The target is protein MIX23-like isoform X1 from Sycon ciliatum.

Target sequence: MSSSLASAASTGELDLKTFSVPCADFSEFKEAIKILRDVDDRIVYRLNTSIPTASFAKGVDTQARCKELHDTIREVSEARGVAIQRCISETKNHIAELQVQRKQMPDSQRFTHLLRQNQTKLRMMESELTVEEIVHARTMKAVHAARRTHTCAHT

Starting minibinder sequence: NDDDSLPMSPSQRKLLVKIQKNVFSILIPEGQKVELSDGEVVTFDEIIERLKSFKSLRKFVEFANDVLDNISQ

Computed backbone of the complex, before any changes:
């Protein structure tokens, strides 16, 4: 079903459409996502608070630049979502592996502890994906509003 | 402290450079220079070339935000 996507993920091609965020340590994962979200947030803030300049007055290229910006913000947000989904998949696979090992060694506190840690991490990553969907919708709405008002009015 | 920051892959850097270039093309009038927080004065082309050189996501975003904060009107 997704063998061609799995092949793309194992090569360098998927790197053009996704971020290489760390999945093993949730704190590093979340910090990477936070920094990437800040890219969008700061851009939208500046576009919404900018006063039209001489560039706006000369503004022949503004429509193309704003369309490309909108498409690029969408691409960044989509790549962020794919990166979160990849980390979720990797964590699910690790949980399945740990479940097999625990069945083989049912008295082992090590595998029970690792399984609990990874199940907690999975729930937190799934929560981050839900947040990402909300953030994406808000970002696209804000970019659309900026296109209507003054900074990108001629798109 | 680049070593302690989140590294960027080449594809991640390319995408982030693309978005910042588009933003700065809109916000920085042609020929206008930007004075950064440390007093350094940079042109649009210098900003883009520096963004392409970062290996750390954190340093990239810090520089991009410094430029954004210092674009004058």
């Amino acid at each position: 079903m997704s063998s061609s996507l799995a092949s793309a993920a194992s090569t360098g091609e998927l790197d053009l459409k996704t971020f290489s965020v760390p999945c093993a340590d949730f704190s590093e994962f979340k910090e990477a996502i936070k920094i990437l979200r800040d890219v969008d947030d700061r851009i939208v803030y500046r576009l919404n608070t900018s006063i039209p300049t001489a560039s706006f007055a000369k503004g022949v290229d503004t429509q193309a630049r704003c369309k490309e910006l909108h498409d690029t913000i969408r691409e960044v947000s989509e790549a962020r979502g794919v990166a979160i989904q990849r980390c979720i998949s990797e964590t699910k696979n690790h949980i399945a592996e740990l479940q097999v090992q625990r069945k083989q060694m049912p008295d082992s506190q090590r595998f029970t502890h690792l399984l609990r840690q990874n199940q907690t991490k999975l729930r937190m990553m799934e929560s981050e994906l839900t947040v990402e969907e909300i953030v994406h919708a808000r970002t696209m709405k804000a970019v659309h509003a900026a296109r209507r008002t003054h900074t990108c009015a001629h798109t | 402290n680049d070593d302690d920051s989140l590294p960027m892959s080449p594809s991640q850097r390319k995408l982030l450079v693309k978005i910042q270039k588009n933003v700065f093309s809109i916000l920085i009038p042609e020929g206008q220079k930007v004075e950064l927080s440390d007093g350094e004065v940079v042109t649009f082309d210098e900003i883009i070339e520096r963004l392409k050189s970062f290996k750390s996501l954190r340093k990239f975003v810090e520089f991009a935000n410094d430029v954004l904060d210092n674009i004058s009107q």

All structures and binding changes described here are computed predictions, and none has been confirmed by measurement.

## Candidate 1: L57V

One would expect the L57V variant to bind far more weakly than the parent sequence, here the starting design. Binder L57, in helix 3, rests against target I35 and L36. With valine, no reliable complex emerges, perhaps because the shorter side chain cannot fill this hydrophobic patch. The edit is dropped.

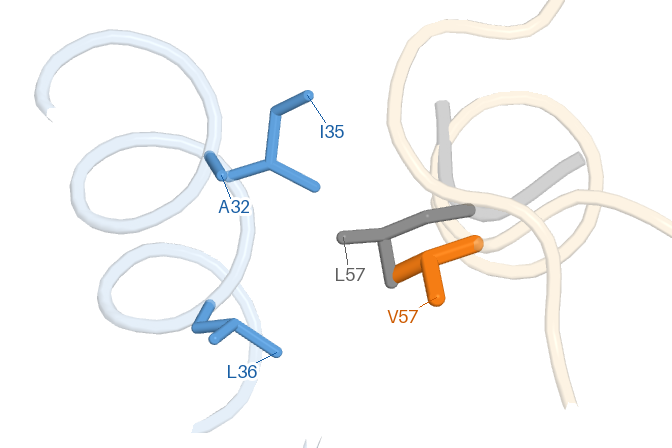
Binder edit L57V, with the old side chain in gray, the new one in orange, and target A32, I35 and L36 in blue. These views use one predicted model apiece and draw its polar contacts as dashes; only those that persist from model to model count as bonds in the text.

## Candidate 2: V61F

In the V61F variant, predicted recognition of the target is much poorer than in the parent sequence. Binder V61, a turn beyond L57, also touches target I35. The variant has no dependable placement, which suggests that a ring is too bulky here. Valine stays.

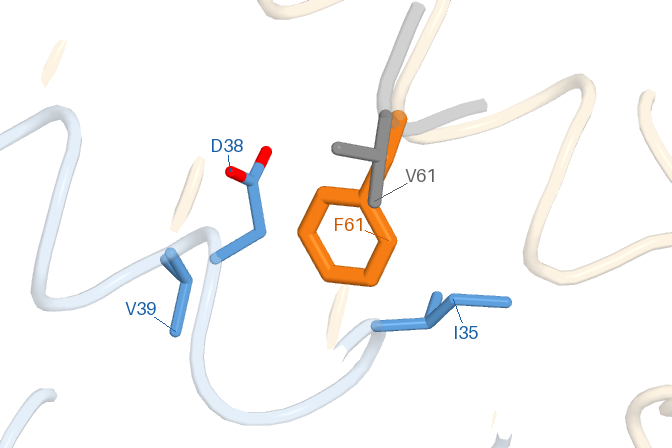
V61F beside target I35, D38 and V39.

## Candidate 3: K18F

The thing to know about K18F is that it is predicted to weaken the interaction greatly. Binder K18, in helix 1, forms salt bridges with target E68 and E75 and lies against T72. Phenylalanine cannot pair with acids, which may explain why the bound arrangement becomes uncertain. Lysine stays.

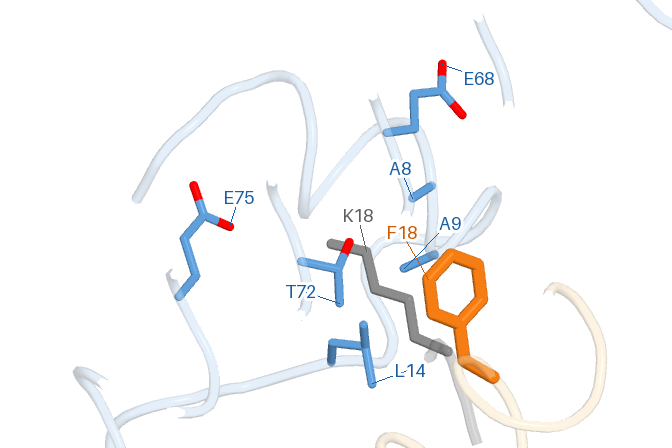
K18F with nearby target residues, including E68, T72 and E75.

## Candidate 4: L57S

One would expect L57S to bind much more weakly than the parent sequence. Small, polar serine offers little to replace leucine against target I35 and L36, and no convincing complex results. Taken with valine, this suggests that the position needs a sizeable hydrophobic side chain. Leucine is retained.

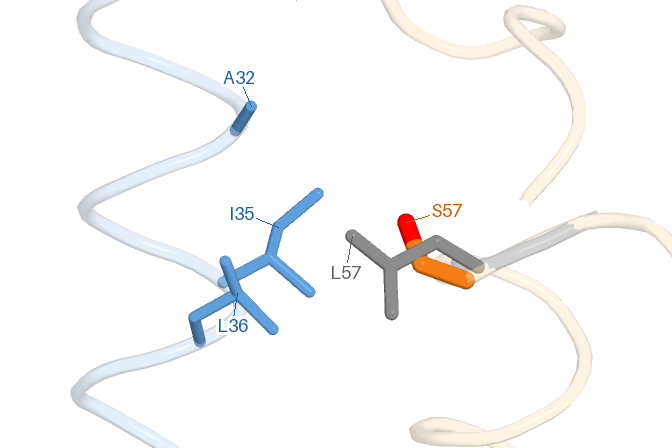
L57S, laid onto the parent sequence's pose, beside target A32, I35 and L36.

## Candidate 5: N65F

In the N65F variant, predicted recognition improves over the parent sequence. Binder N65, in helix 3, hydrogen-bonds to target D38 and touches R42. Phenylalanine gives up that bond but lies across D38, V39 and R42. The added nonpolar contact apparently outweighs this loss, even as binder L16 leaves target V39 and binder R58 leaves target I35. This candidate becomes the parent sequence.

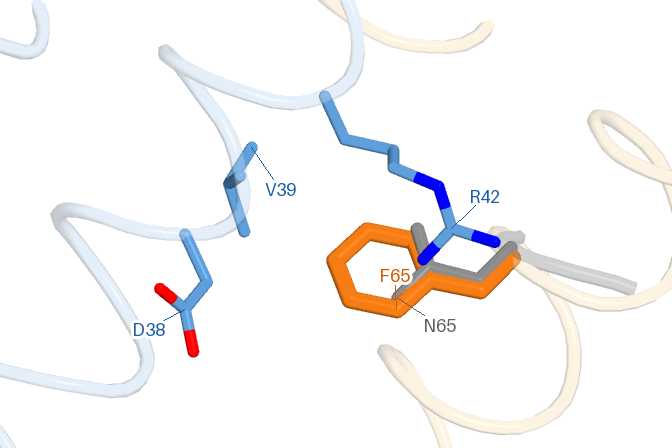
N65F beside target D38, V39 and R42.

## Candidate 6: I19V and L68A

Together, I19V and L68A are predicted to weaken the interaction sharply. Binder I19, in helix 1, nestles among target I43, T72, I73 and V76. Binder L68, in helix 3, touches target R42 and bonds through its backbone to R46. Both edits remove hydrophobic bulk, but the complex is too uncertain to interpret, and neither can be singled out. Both are dropped.

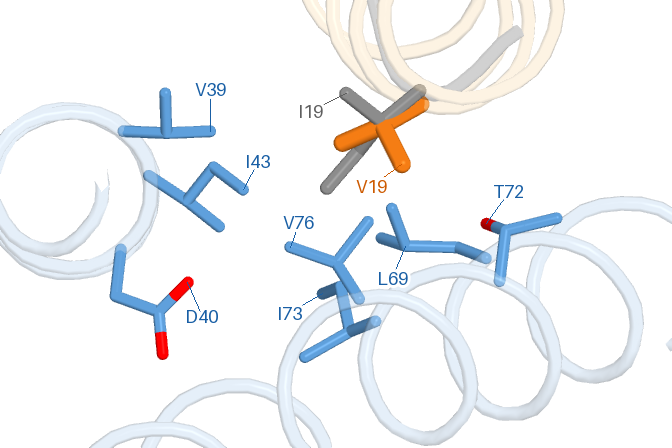
I19V among target residues including I43, T72, I73 and V76.

## Candidate 7: N22Y

One would expect N22Y to bind far more weakly than the parent sequence. Binder N22, in helix 1, hydrogen-bonds to target T72 while touching E68 and L69. Tyrosine is probably too large to reproduce that arrangement, and the variant finds no clear docking position. Asparagine stays.

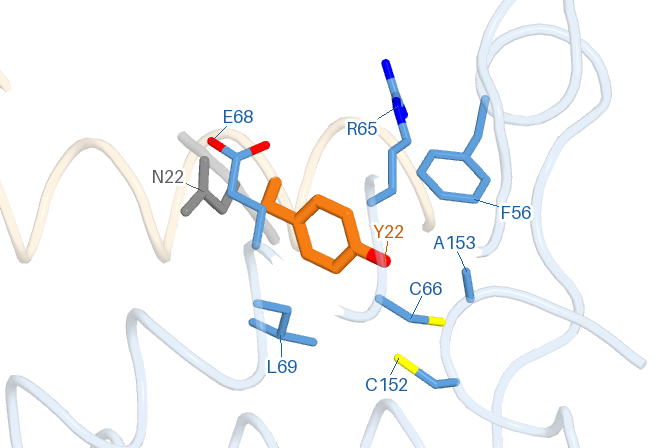
N22Y with target residues including R65, E68 and L69.

## Candidate 8: S11A and S25K

With S11A and S25K, both in helix 1, predicted recognition is about equal to that of the parent sequence. Alanine loses serine's hydrogen bond to the backbone of target D15 but still touches target L16. Binder K25 keeps serine's contact with target R65, including a backbone hydrogen bond that needs no particular side chain. Binder I26 also reaches target L47. Neither edit is kept.

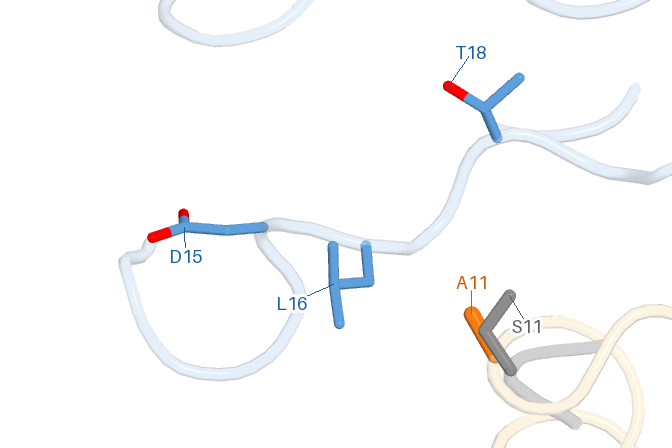
S11A beside target D15, L16 and T18.

## Candidate 9: N22H

The thing to know about N22H is that it greatly weakens the modelled interaction. Histidine still touches target E68 and L69 but lacks the hydrogen bond to T72. Binder V23 also loses target L69, and binder I26 loses target C66, so the ring may disturb how this part of the helix sits. The edit is dropped.

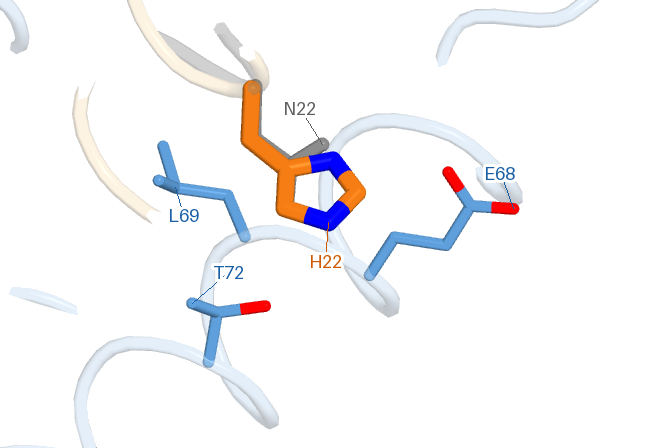
N22H beside target E68, L69 and T72.

## Candidate 10: Q20M

One would expect Q20M to bind about as tightly as the parent sequence. At this helix 1 position, glutamine and methionine alike only graze target V39 and I43, so extra hydrophobicity probably buys little. Binder V61 gains contact with target V39 without evident benefit. Glutamine stays.

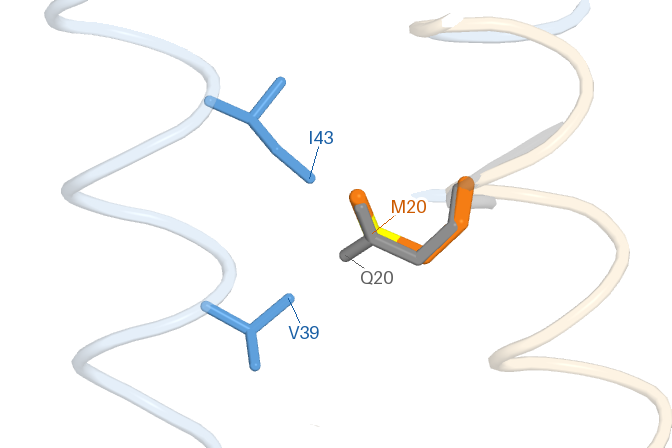
Q20M near target V39 and I43.

## Candidate 11: S11N and F65Y

With S11N and F65Y, predicted recognition is much poorer than in the parent sequence. Binder N11 loses serine's bond to the target D15 backbone and only skims that loop. Binder Y65 hydrogen-bonds to target D38 and keeps R42, but loses V39. Binder S25 also loses its backbone bond to target R65, and binder I26 parts from target L69. Either edit could be responsible, and both are dropped.

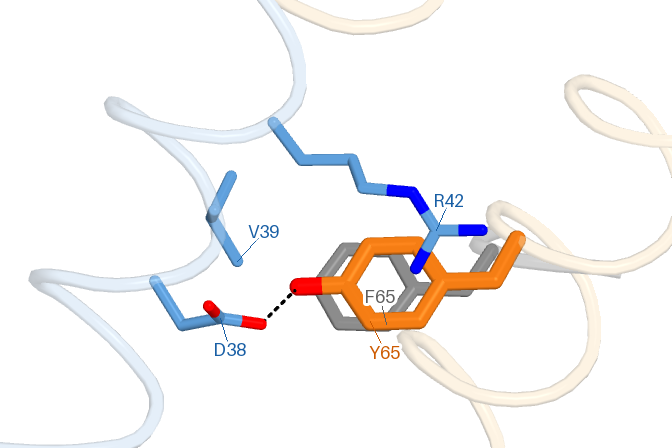
F65Y beside target D38, V39 and R42.

## Candidate 12: L57V

Made now in the parent sequence carrying F65, L57V is again predicted to weaken the interaction severely. Leucine's fit against target I35 and L36 gives way to an unresolved complex. The gain at binder position 65 apparently cannot offset a shorter side chain here, so leucine stays.

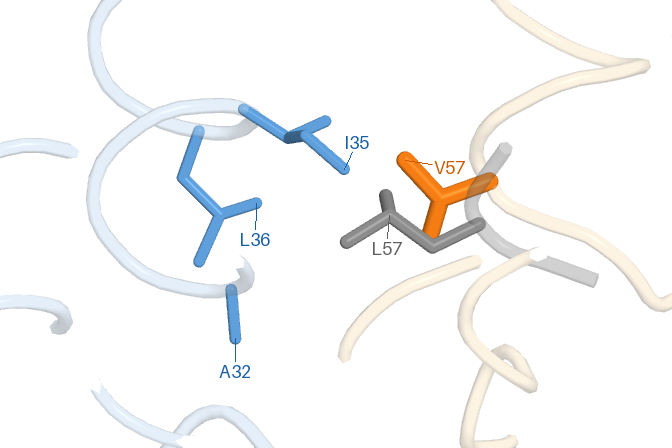
L57V beside target A32, I35 and L36.

## Candidate 13: N22D

One would expect N22D to bind far more weakly than the parent sequence. Aspartate is nearly the same shape as asparagine, but it puts a negative charge beside target E68, and the bond to target T72 disappears. Repulsion is a likely contributor, so matching size alone seems insufficient. The edit is dropped.

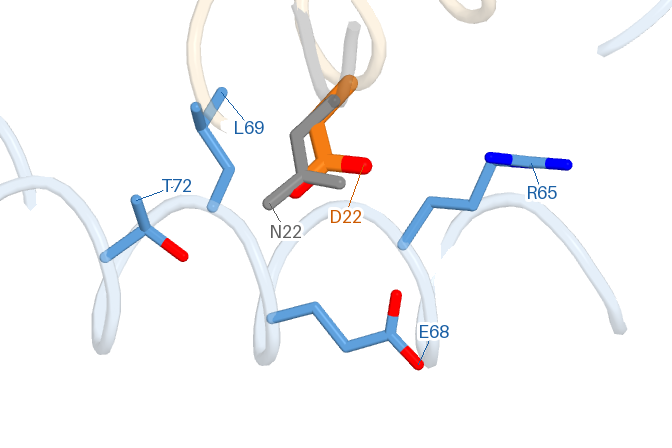
N22D beside target R65, E68, L69 and T72.

## Candidate 14: L16I and L68Q

With L16I and L68Q, predicted recognition is far poorer than in the parent sequence. Binder L16, in helix 1, sits against target F19 and L36, while binder L68 meets target R42 and R46. Isoleucine alters branching and glutamine adds polarity, but without a trustworthy structure the cause remains open. Both leucines stay.

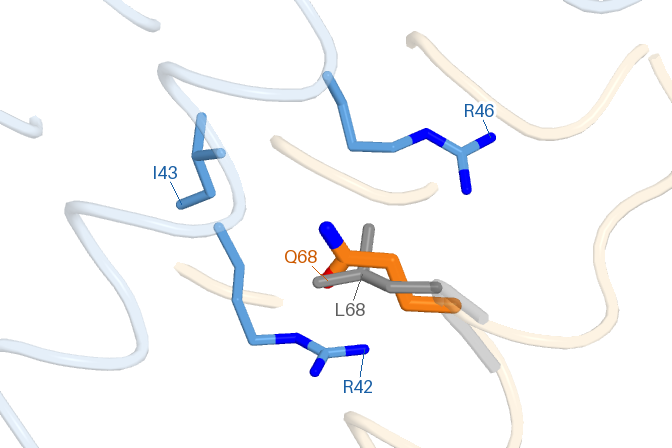
L68Q beside target R42, I43 and R46.

## Candidate 15: S9K and N22H

The pair S9K and N22H greatly weakens the computed interaction. Binder position 9, in a loop, merely brushes target S20 before and D15 after. Binder H22 hydrogen-bonds to target E68 instead of T72, and contacts shift around binder S11, V23, S25 and I26. Since N22H fares badly alone, it probably suffices to explain the result. Neither edit is kept.

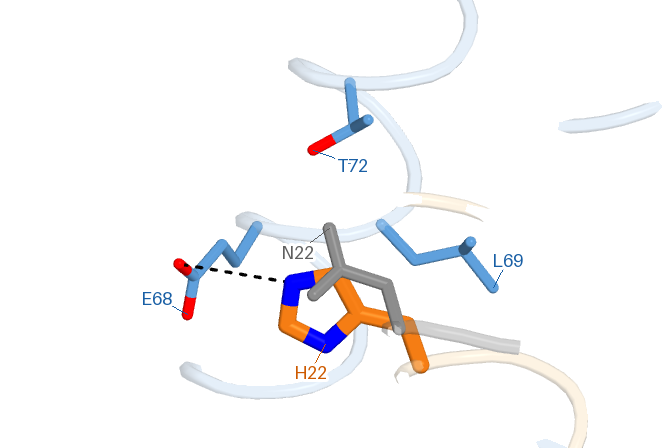
N22H with target E68, L69 and T72.

## Candidate 16: Q12M

One would expect Q12M to bind more tightly than the parent sequence. Binder Q12, early in helix 1, touches target F19. Methionine keeps that contact and also reaches target L36, and its flexible, nonpolar chain plausibly suits these hydrophobic neighbours better than an amide does. This candidate becomes the parent sequence.

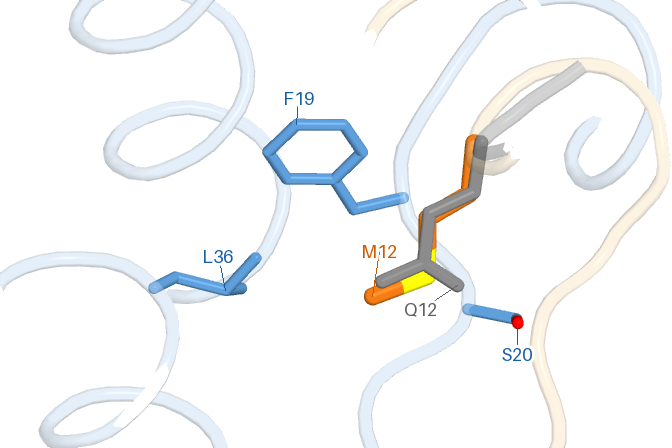
Q12M beside target F19, S20 and L36.

## Candidate 17: S11A and I19L

With S11A and I19L, predicted recognition improves over the parent sequence. Binder S11 at this stage hydrogen-bonds to the backbone of target K17 and T18, whereas alanine simply rests on T18. Binder L19 keeps isoleucine's target partners, I43, T72, I73 and V76.

Elsewhere, binder S9 and P10 gain target L16, and binder V61 gains target V39, while binder N22 and V23 lose target E68 and L69, respectively. The helix may sit more favorably, but neither edit can be credited alone. Both enter the parent sequence.

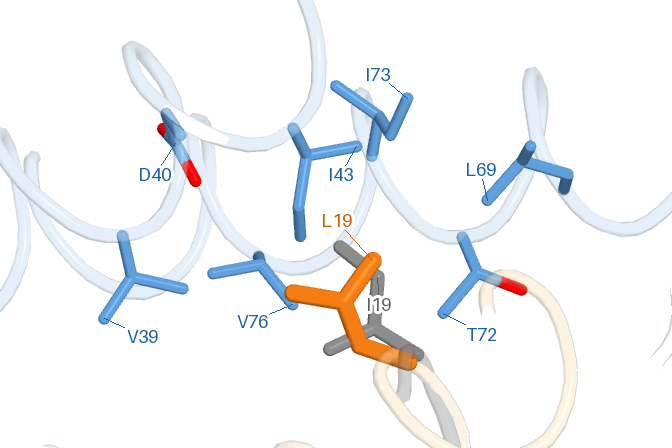
I19L among target residues including I43, T72, I73 and V76.

## Candidate 18: M12R

The thing to know about M12R is that it is predicted to weaken the interaction greatly. Binder M12 now touches only target F19. Arginine keeps this contact and adds a hydrogen bond to the target T18 backbone, but binder S9 loses its own bond there, and both S9 and P10 leave target L16. The long, charged side chain may unsettle this region. Methionine stays.

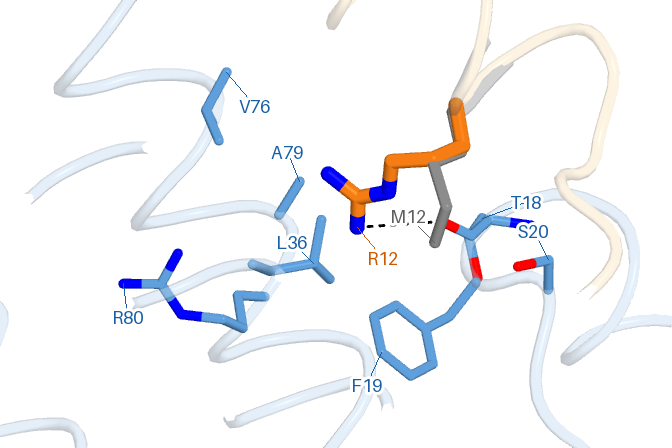
M12R with target residues including T18, F19 and L36.

## Candidate 19: K18H and F65K

One would expect the variant with K18H and F65K to bind far more weakly than the parent sequence. Binder H18 keeps target T72 but loses the salt bridge to E75. Binder K65 pairs with target D38, yet loses V39 and sits near the like charge of R42. Binder S9, P10 and I26 also lose contacts. Both edits have plausible costs, and neither is kept.

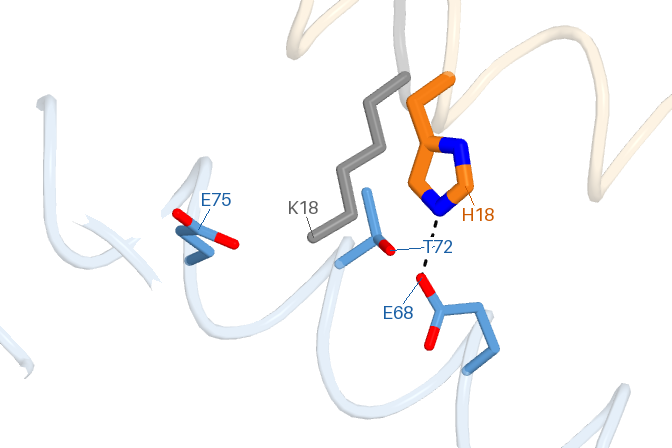
K18H beside target E68, T72 and E75.

## What the target wants

The best design overall is candidate 17, which carries S11A, Q12M, I19L and N65F. Its interface is modelled with confidence, and it is predicted to bind far better than the starting design.

Final sequence: NDDDSLPMSPAMRKLLVKLQKNVFSILIPEGQKVELSDGEVVTFDEIIERLKSFKSLRKFVEFAFDVLDNISQ

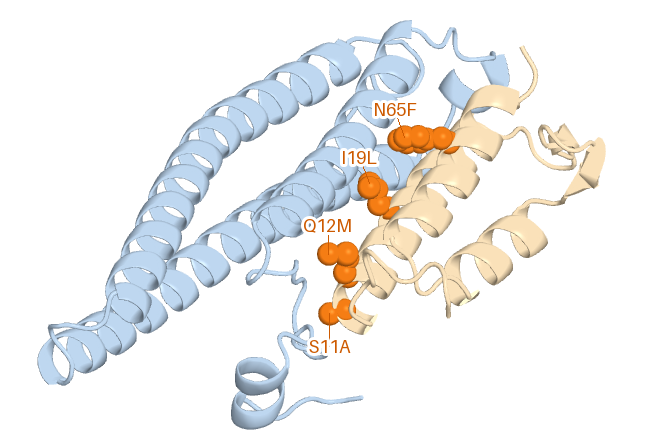
The final complex, with the target in pale blue, the binder in pale orange and side chains that differ from the start as orange spheres.

The predictions favor a hydrophobic face built from binder helices 1 and 3. In helix 1, M12 and L15 meet target F19, binder L16 meets target L36, and binder L19 sits among target I43, I73 and V76. In helix 3, the target's I35 patch favors a full-length leucine at binder position 57 and a compact valine at 61. At binder position 65, phenylalanine is preferred, and it is the only residue tried there that lies against target V39.

They also favor specific polar partners: binder K18 for target E75, and a small, neutral N22 for target T72. Binder R58 and D69 form salt bridges with target E31 and R42, though no candidate tests them. Binder positions 20 and 25 appear more tolerant.

The predictions argue against shrinking binder L57, enlarging V61, removing the charge of K18, placing arginine at 12, or putting a ring or an acid at 22. A new hydrogen bond or salt bridge is no assurance of better predicted binding when neighbouring contacts are lost.